The target is a DUF6894 domain-containing protein from Bradyrhizobium, and the sequence here may be just one domain of it. The site is a helix rich in charged residues, together with the strands and loops beside it. The binder is a nanobody, numbered sequentially along its chain rather than by an antibody scheme.

Target sequence: MPRYYFDTSDNEKFVPDDVGVEIASFEDVKREASRAMADFAKDVLPGSVVRTLAIVVRDGGGPVLRVGLRFEIEHAAVR

Starting nanobody: QVQLQESGGGLVQAGGSLRLSCAASGSSFIIFGMGWYRQAPGKLRELVAAIFIAGTIQYADSVKGRFTISRDNAKNTVYLQMNSLKAEDTAVYYCNAQVFRGLPLSQYWGQGTQVTVSS

In silico complex, binder last:
Amino acid sequence: MPRYYFDTSDNEKFVPDDVGVEIASFEDVKREASRAMADFAKDVLPGSVVRTLAIVVRDGGGPVLRVGLRFEIEHAAVR
Amino acid sequence: QVQLQESGGGLVQAGGSLRLSCAASGSSFIIFGMGWYRQAPGKLRELVAAIFIAGTIQYADSVKGRFTISRDNAKNTVYLQMNSLKAEDTAVYYCNAQVFRGLPLSQYWGQGTQVTVSS
Repeated sequence: MPRYYFDTSDNEKFVPDDVGVEIASFEDVKREASRAMADFAKDVLPGSVVRTLAIVVRDGGGPVLRVGLRFEIEHAAVR
Repeated sequence: QVQLQESGGGLVQAGGSLRLSCAASGSSFIIFGMGWYRQAPGKLRELVAAIFIAGTIQYADSVKGRFTISRDNAKNTVYLQMNSLKAEDTAVYYCNAQVFRGLPLSQYWGQGTQVTVSS
């Protein structure tokens, strides 16, 4: 069963996954990583002004998927 | 941090059933995956079953059709229903969780619960 590693970044801070998990299907990996990003964003984005998040999935051969999210609050002119 | 508490192990006759529980507790965290590994004397620890945040379930081939993993997200608890138990299922069963608490995905283990299958 393939093993995938879920490296994470939050702006400049990058943390590799040294453990990994076994998931048989790459389509399942994509779905699980997407849900993880959604839940992680819900937890950390309130109070942020500009934030770039990513989950980079690796297998034994290197990166195979990147799930990225850019968040920003932009001021508008007063009307 | 996160603490994992297993329960439900014990002695059972071959062909019987057991249900394991594992509850995760601690301050705010997001569970990416949760499940069980087992280790018999003289053997390496092996995956038994896992369930992931979007609902993907994995089983070891040796337990497919006999074991069922499920979860209760409101209680941060997973269950392993073990049916048609065999002598080769005798092992210490460890709850395992992959968890986000902030940025890094971290791994946590329970203390283990003994399952013994007698003939």

All structures and changes in binding below are predictions, and nothing has been measured. Each mutant is built on and compared with the best design so far, which I call the incumbent.

The first swap is Gln98 to Ala in CDR3, where the glutamine rests against target Val21. Computed binding goes up, and this becomes the incumbent. The alanine only grazes Val21, but binder Leu47 now reaches target Met1, and binder Gln107 hydrogen-bonds to the backbone of target Gly20. Removing a polar group from beside a hydrophobic residue may let the surfaces settle together.

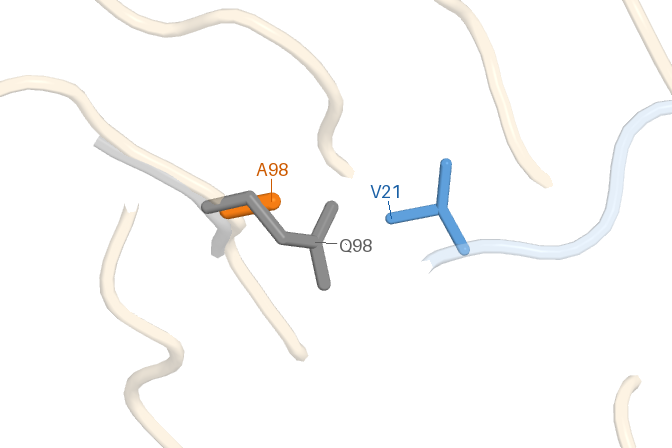
Gln98 to Ala beside Val21, with the old side chain gray, the new one orange and target residues blue. Throughout, dashed lines are the polar contacts of just the one model drawn; the discussion ignores those that don't recur across predictions.

Next, Gly102 to Arg comes with Gln107 to Glu, both in CDR3. The glycine skims target Phe40, while the glutamine touches Val19 and makes that bond to Gly20. Computed binding goes down. Arg102 hardly reaches target Asp43, and Glu107 keeps Val19 but loses the hydrogen bond, which a carboxylate cannot donate. That is a plausible cost, though other contacts shift and either swap could be responsible.

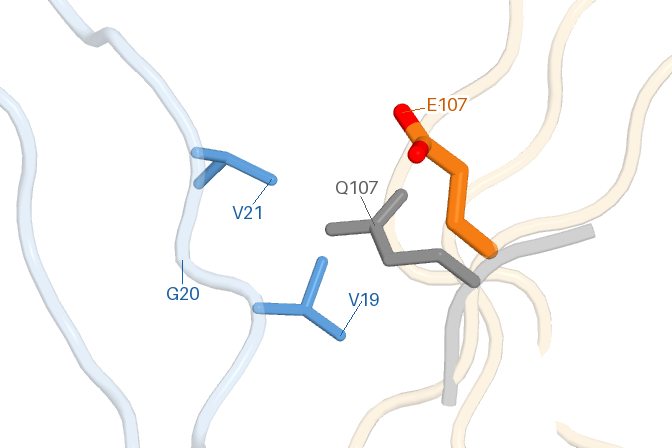
Gln107 to Glu near target Val19, Gly20 and Val21.

In CDR2, Phe52 to His changes a ring that lies against target Val21, Ile23 and Glu32. Computed binding goes down sharply, and the complex cannot be modelled with confidence. Histidine is probably too polar for a spot lined by valine and isoleucine.

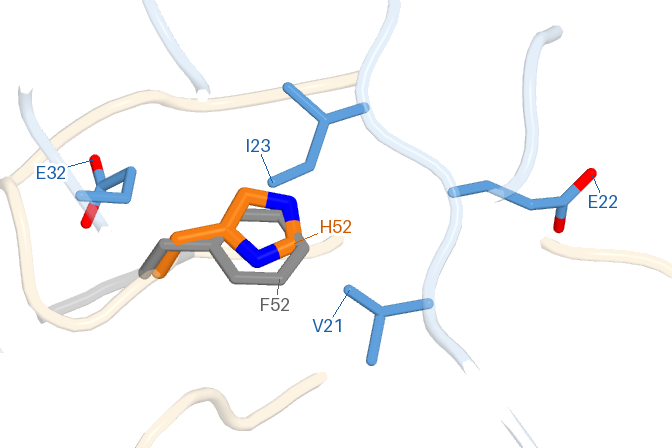
Phe52 to His, overlaid on the incumbent's pose, with target Val21, Ile23 and Glu32.

Another mutant pairs Phe52 to Met with Ala54 to Tyr. The alanine, also in CDR2, sits against Arg31, Glu32 and Arg35 on the target helix, and its backbone hydrogen-bonds to Glu32. Computed binding goes down a long way, with no reliable placement of the binder. Tyrosine could be too bulky there, but its effect cannot be separated from the methionine's.

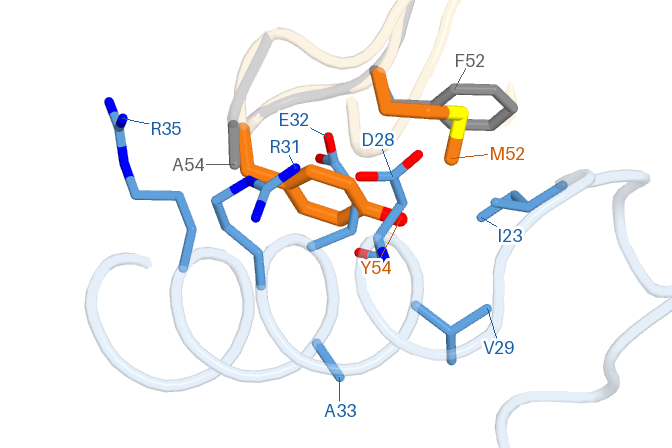
Phe52 to Met and Ala54 to Tyr, overlaid on the incumbent's pose, near target Ile23, Arg31, Glu32 and Arg35.

Thr56 to Gln alters a CDR2 residue that touches target Asp28 and holds Glu32 through both side-chain and backbone hydrogen bonds. The result is a large drop in computed binding and an uncertain pose. My guess is that the short threonine puts its hydroxyl just where Glu32 needs it, and a longer side chain overshoots.

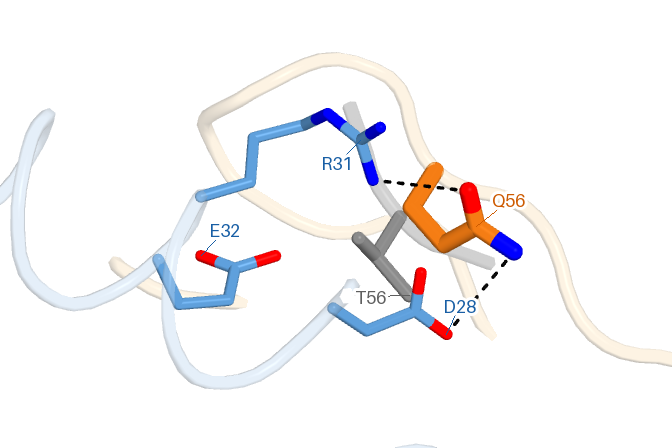
Thr56 to Gln with target Asp28, Arg31 and Glu32.

Ala54 to Asn puts a modestly larger, polar group where the methyl meets target Arg31, Glu32 and Arg35. Computed binding goes down steeply, and no trustworthy complex emerges. With the backbone held so close to the helix, there may be little room for more side chain.

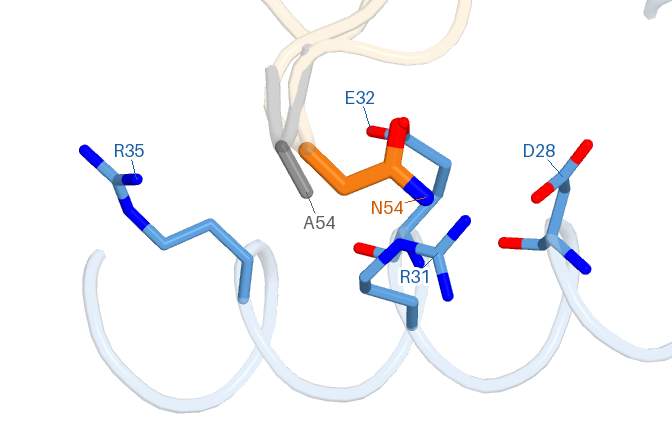
Ala54 to Asn, overlaid on the incumbent's pose, with target Arg31, Glu32 and Arg35.

Back in CDR3, Leu105 to Ala shortens the side chain that leans on target Phe6. Computed binding goes down heavily. The alanine makes no lasting target contact, and binder Leu103 lets go of target Asp10 and Val15. The leucine therefore seems to brace the loop as well as supply hydrophobic surface.

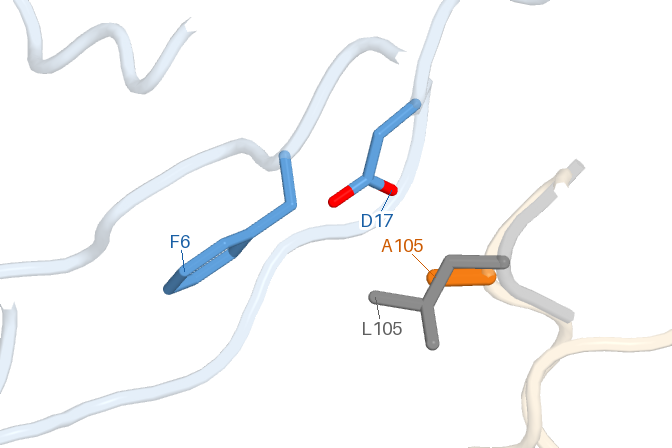
Leu105 to Ala near target Phe6 and Asp17.

Ile30 to Leu exchanges isomers in CDR1, where the isoleucine lies on target Asp39, Phe40 and Asp43. Computed binding is essentially unchanged, so the incumbent stays. Leucine keeps Asp39 and Phe40 but not Asp43, which suggests that the exact branching matters little.

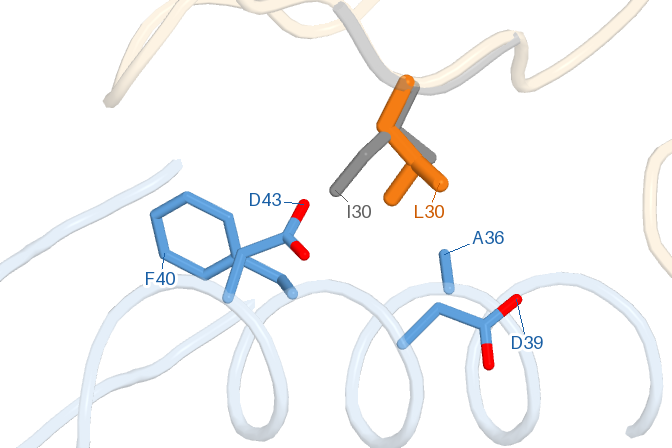
Ile30 to Leu beside target Asp39, Phe40 and Asp43.

Ala54 to Asp places a negative charge at the position touching target Arg31, Glu32 and Arg35. Down goes computed binding, by a wide margin, and the pose is again unreliable. The arginines might look like partners, but Glu32 is just as much a neighbour. Since neutral asparagine fares similarly, size or polarity is a likelier common cause than charge.

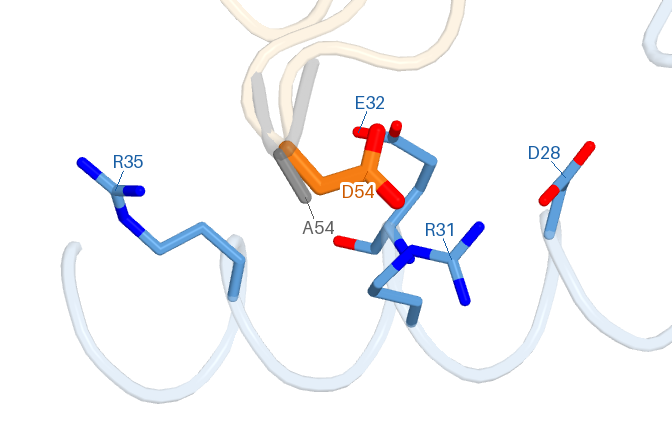
Ala54 to Asp, overlaid on the incumbent's pose, with target Arg31, Glu32 and Arg35.

Phe29 to Ile and Gly33 to Leu change two CDR1 residues with no consistent target contact. Computed binding goes up, and both swaps join Ala98 in the incumbent. Ile29 still stays off the target, whereas Leu33 reaches Val21. Binder Gln58 also gains a hydrogen bond to the backbone of target Glu22, while contacts with Met1 and Asp43 lapse. Covering Val21 is an appealing explanation, but neither swap is tested alone.

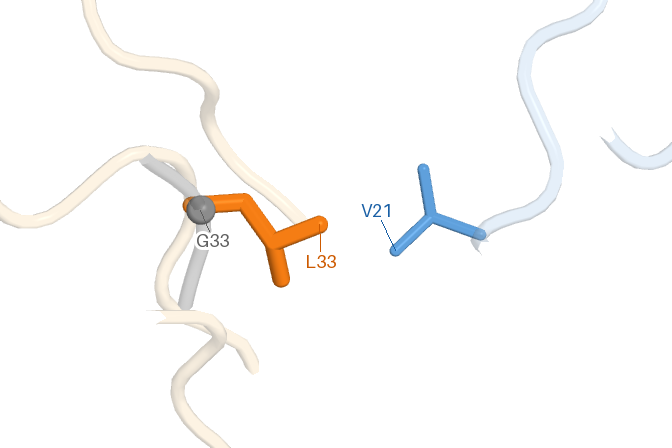
Gly33 to Leu next to target Val21.

Phe52 to Leu replaces a ring that now touches target Ile23 and Glu32. Computed binding holds about level, and the swap is not kept. Leucine makes the same contacts, while binder Phe32 takes over Val21 from Leu33. Set against the histidine result, this suggests that hydrophobic character matters more here than aromaticity.

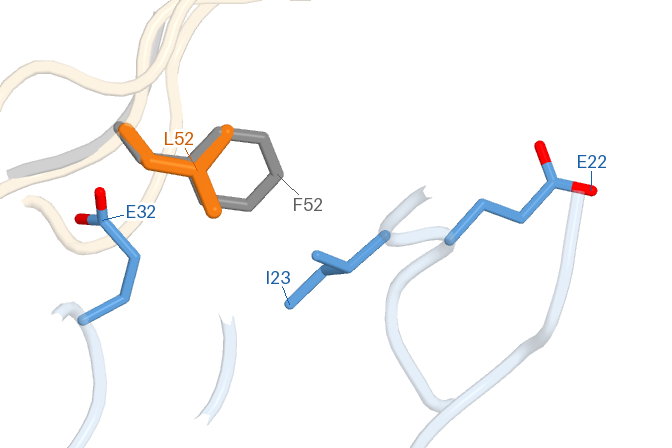
Phe52 to Leu with target Glu22, Ile23 and Glu32.

The next mutant combines Phe32 to Asn in CDR1 with Thr56 to Arg. The phenylalanine contacts target Phe6, Glu32 and Ala36, and the threonine touches Asp28 and hydrogen-bonds to Arg31 and Glu32. Computed binding goes down substantially. The binder shifts, and its Ile30 leaves the helix. Asn32 hydrogen-bonds to target Glu32 but loses the ring's packing. Arg56 forms a salt bridge with Asp28, yet gives up Glu32 and sits near the like-charged Arg31. The new polar contacts apparently cannot repay the losses, whichever swap costs more.

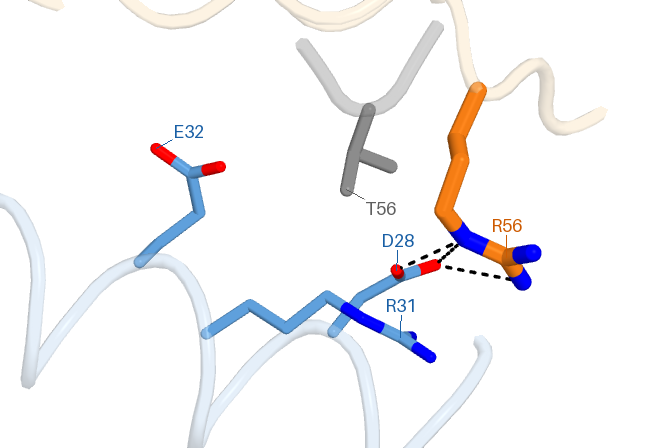
Thr56 to Arg among target Asp28, Arg31 and Glu32.

Ser28 to His in CDR1 is paired with Ile53 to Arg in CDR2. The serine has no regular target contact, while the isoleucine lies on target Arg35 and Asp39 and bonds to Glu32 through its backbone. Computed binding goes down. His28 just brushes Asp43. Arg53 keeps the backbone bond and makes a salt bridge with Asp39, but brings its charge close to Arg35. That repulsion may outweigh the gain, although the histidine could also contribute.

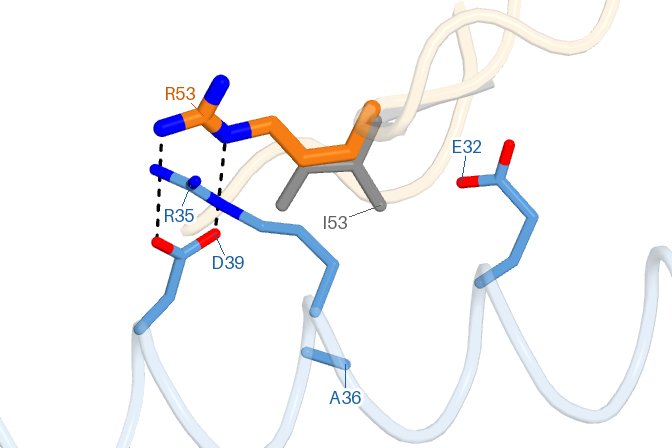
Ile53 to Arg with target Glu32, Arg35, Ala36 and Asp39.

Gly102 to Trp adds the largest side chain to a CDR3 position that only skims target Phe40. Computed binding goes down drastically, leaving no dependable pose to inspect. The loop may need glycine's flexibility, or may simply lack the space.

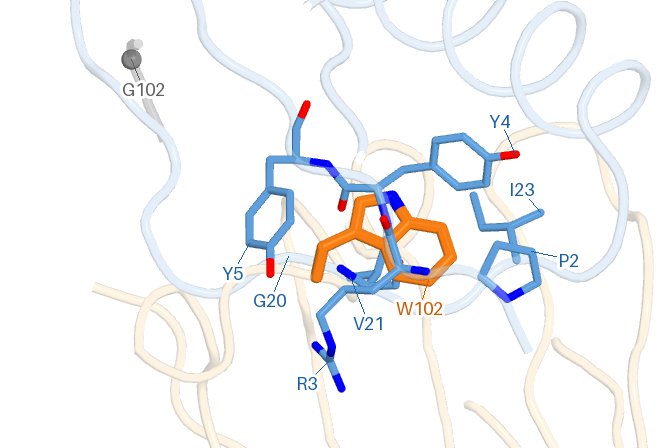
Gly102 to Trp, overlaid on the incumbent's pose, with target residues including Tyr4, Tyr5, Val21 and Ile23.

Pro104 to Arg changes the CDR3 residue resting on target Val15. This time computed binding goes up, and the swap is carried forward. Arginine keeps Val15, and its neighbours rearrange: binder Phe100 takes over target Phe40 from Leu103, and Leu105 moves from target Phe6 to Asp17. Releasing the proline's constraint may let the loop fit better. A positive charge could also suit this acidic stretch, but no salt bridge appears, so the contacts leave the reason open.

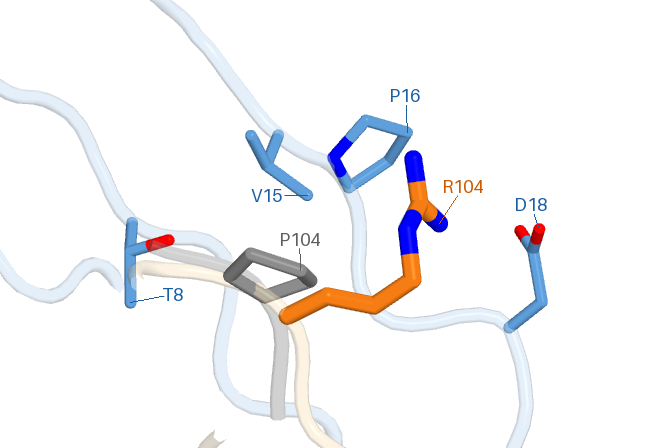
Pro104 to Arg near target Val15, Pro16 and Asp18.

Ala54 to Tyr returns alongside Gly102 to Leu. The alanine still nestles against target Arg31, Glu32 and Arg35, and the glycine skims Phe40. Computed binding goes down by a lot. Tyr54 touches only Arg35, both it and binder Ile53 lose their backbone bonds to Glu32, and Leu102 scarcely meets Val15. This looks like tyrosine prying CDR2 off the helix, though the leucine may share the blame.

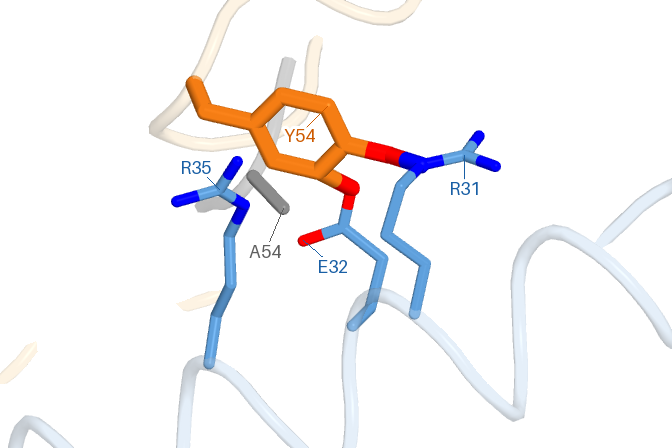
Ala54 to Tyr with target Arg31, Glu32 and Arg35.

The best design overall carries Phe29 to Ile, Gly33 to Leu, Gln98 to Ala and Pro104 to Arg. Its computed binding is far above that of the starting nanobody, and its interface is modelled with confidence.

Final nanobody: QVQLQESGGGLVQAGGSLRLSCAASGSSIIIFLMGWYRQAPGKLRELVAAIFIAGTIQYADSVKGRFTISRDNAKNTVYLQMNSLKAEDTAVYYCNAAVFRGLRLSQYWGQGTQVTVSS

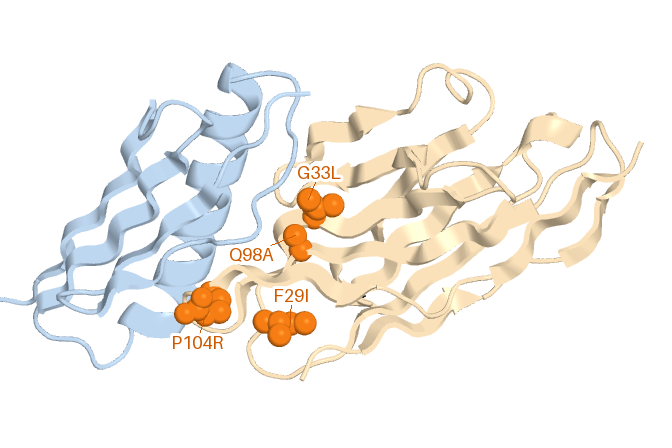
The whole final complex, with the target pale blue, the binder pale orange and the changed side chains as orange spheres.

For this target, the predictions favor a compact CDR2 gripping Glu32 on the helix through the backbones of binder Ile53, Ala54 and Thr56 and the threonine hydroxyl. Keep alanine at 54 and threonine at 56, since every mutant with something larger at either loses heavily. Around target Phe6, Val21 and Ile23, they favor nonpolar binder residues: Phe32, Leu33 and either phenylalanine or leucine at 52, with a small alanine at 98. Isoleucine or leucine at binder position 30 covers target Phe40.

In CDR3, the favored arrangement is glycine at 102, Leu103 lying along the target from Thr8 to Val15, arginine rather than proline at 104, and a full-sized leucine at 105. Avoid adding bulk at 102 or polarity at 52. Be wary, too, of chasing the helix's acidic residues with arginine: target Arg31 and Arg35 sit right beside them, and both mutants that make such a salt bridge lose computed binding.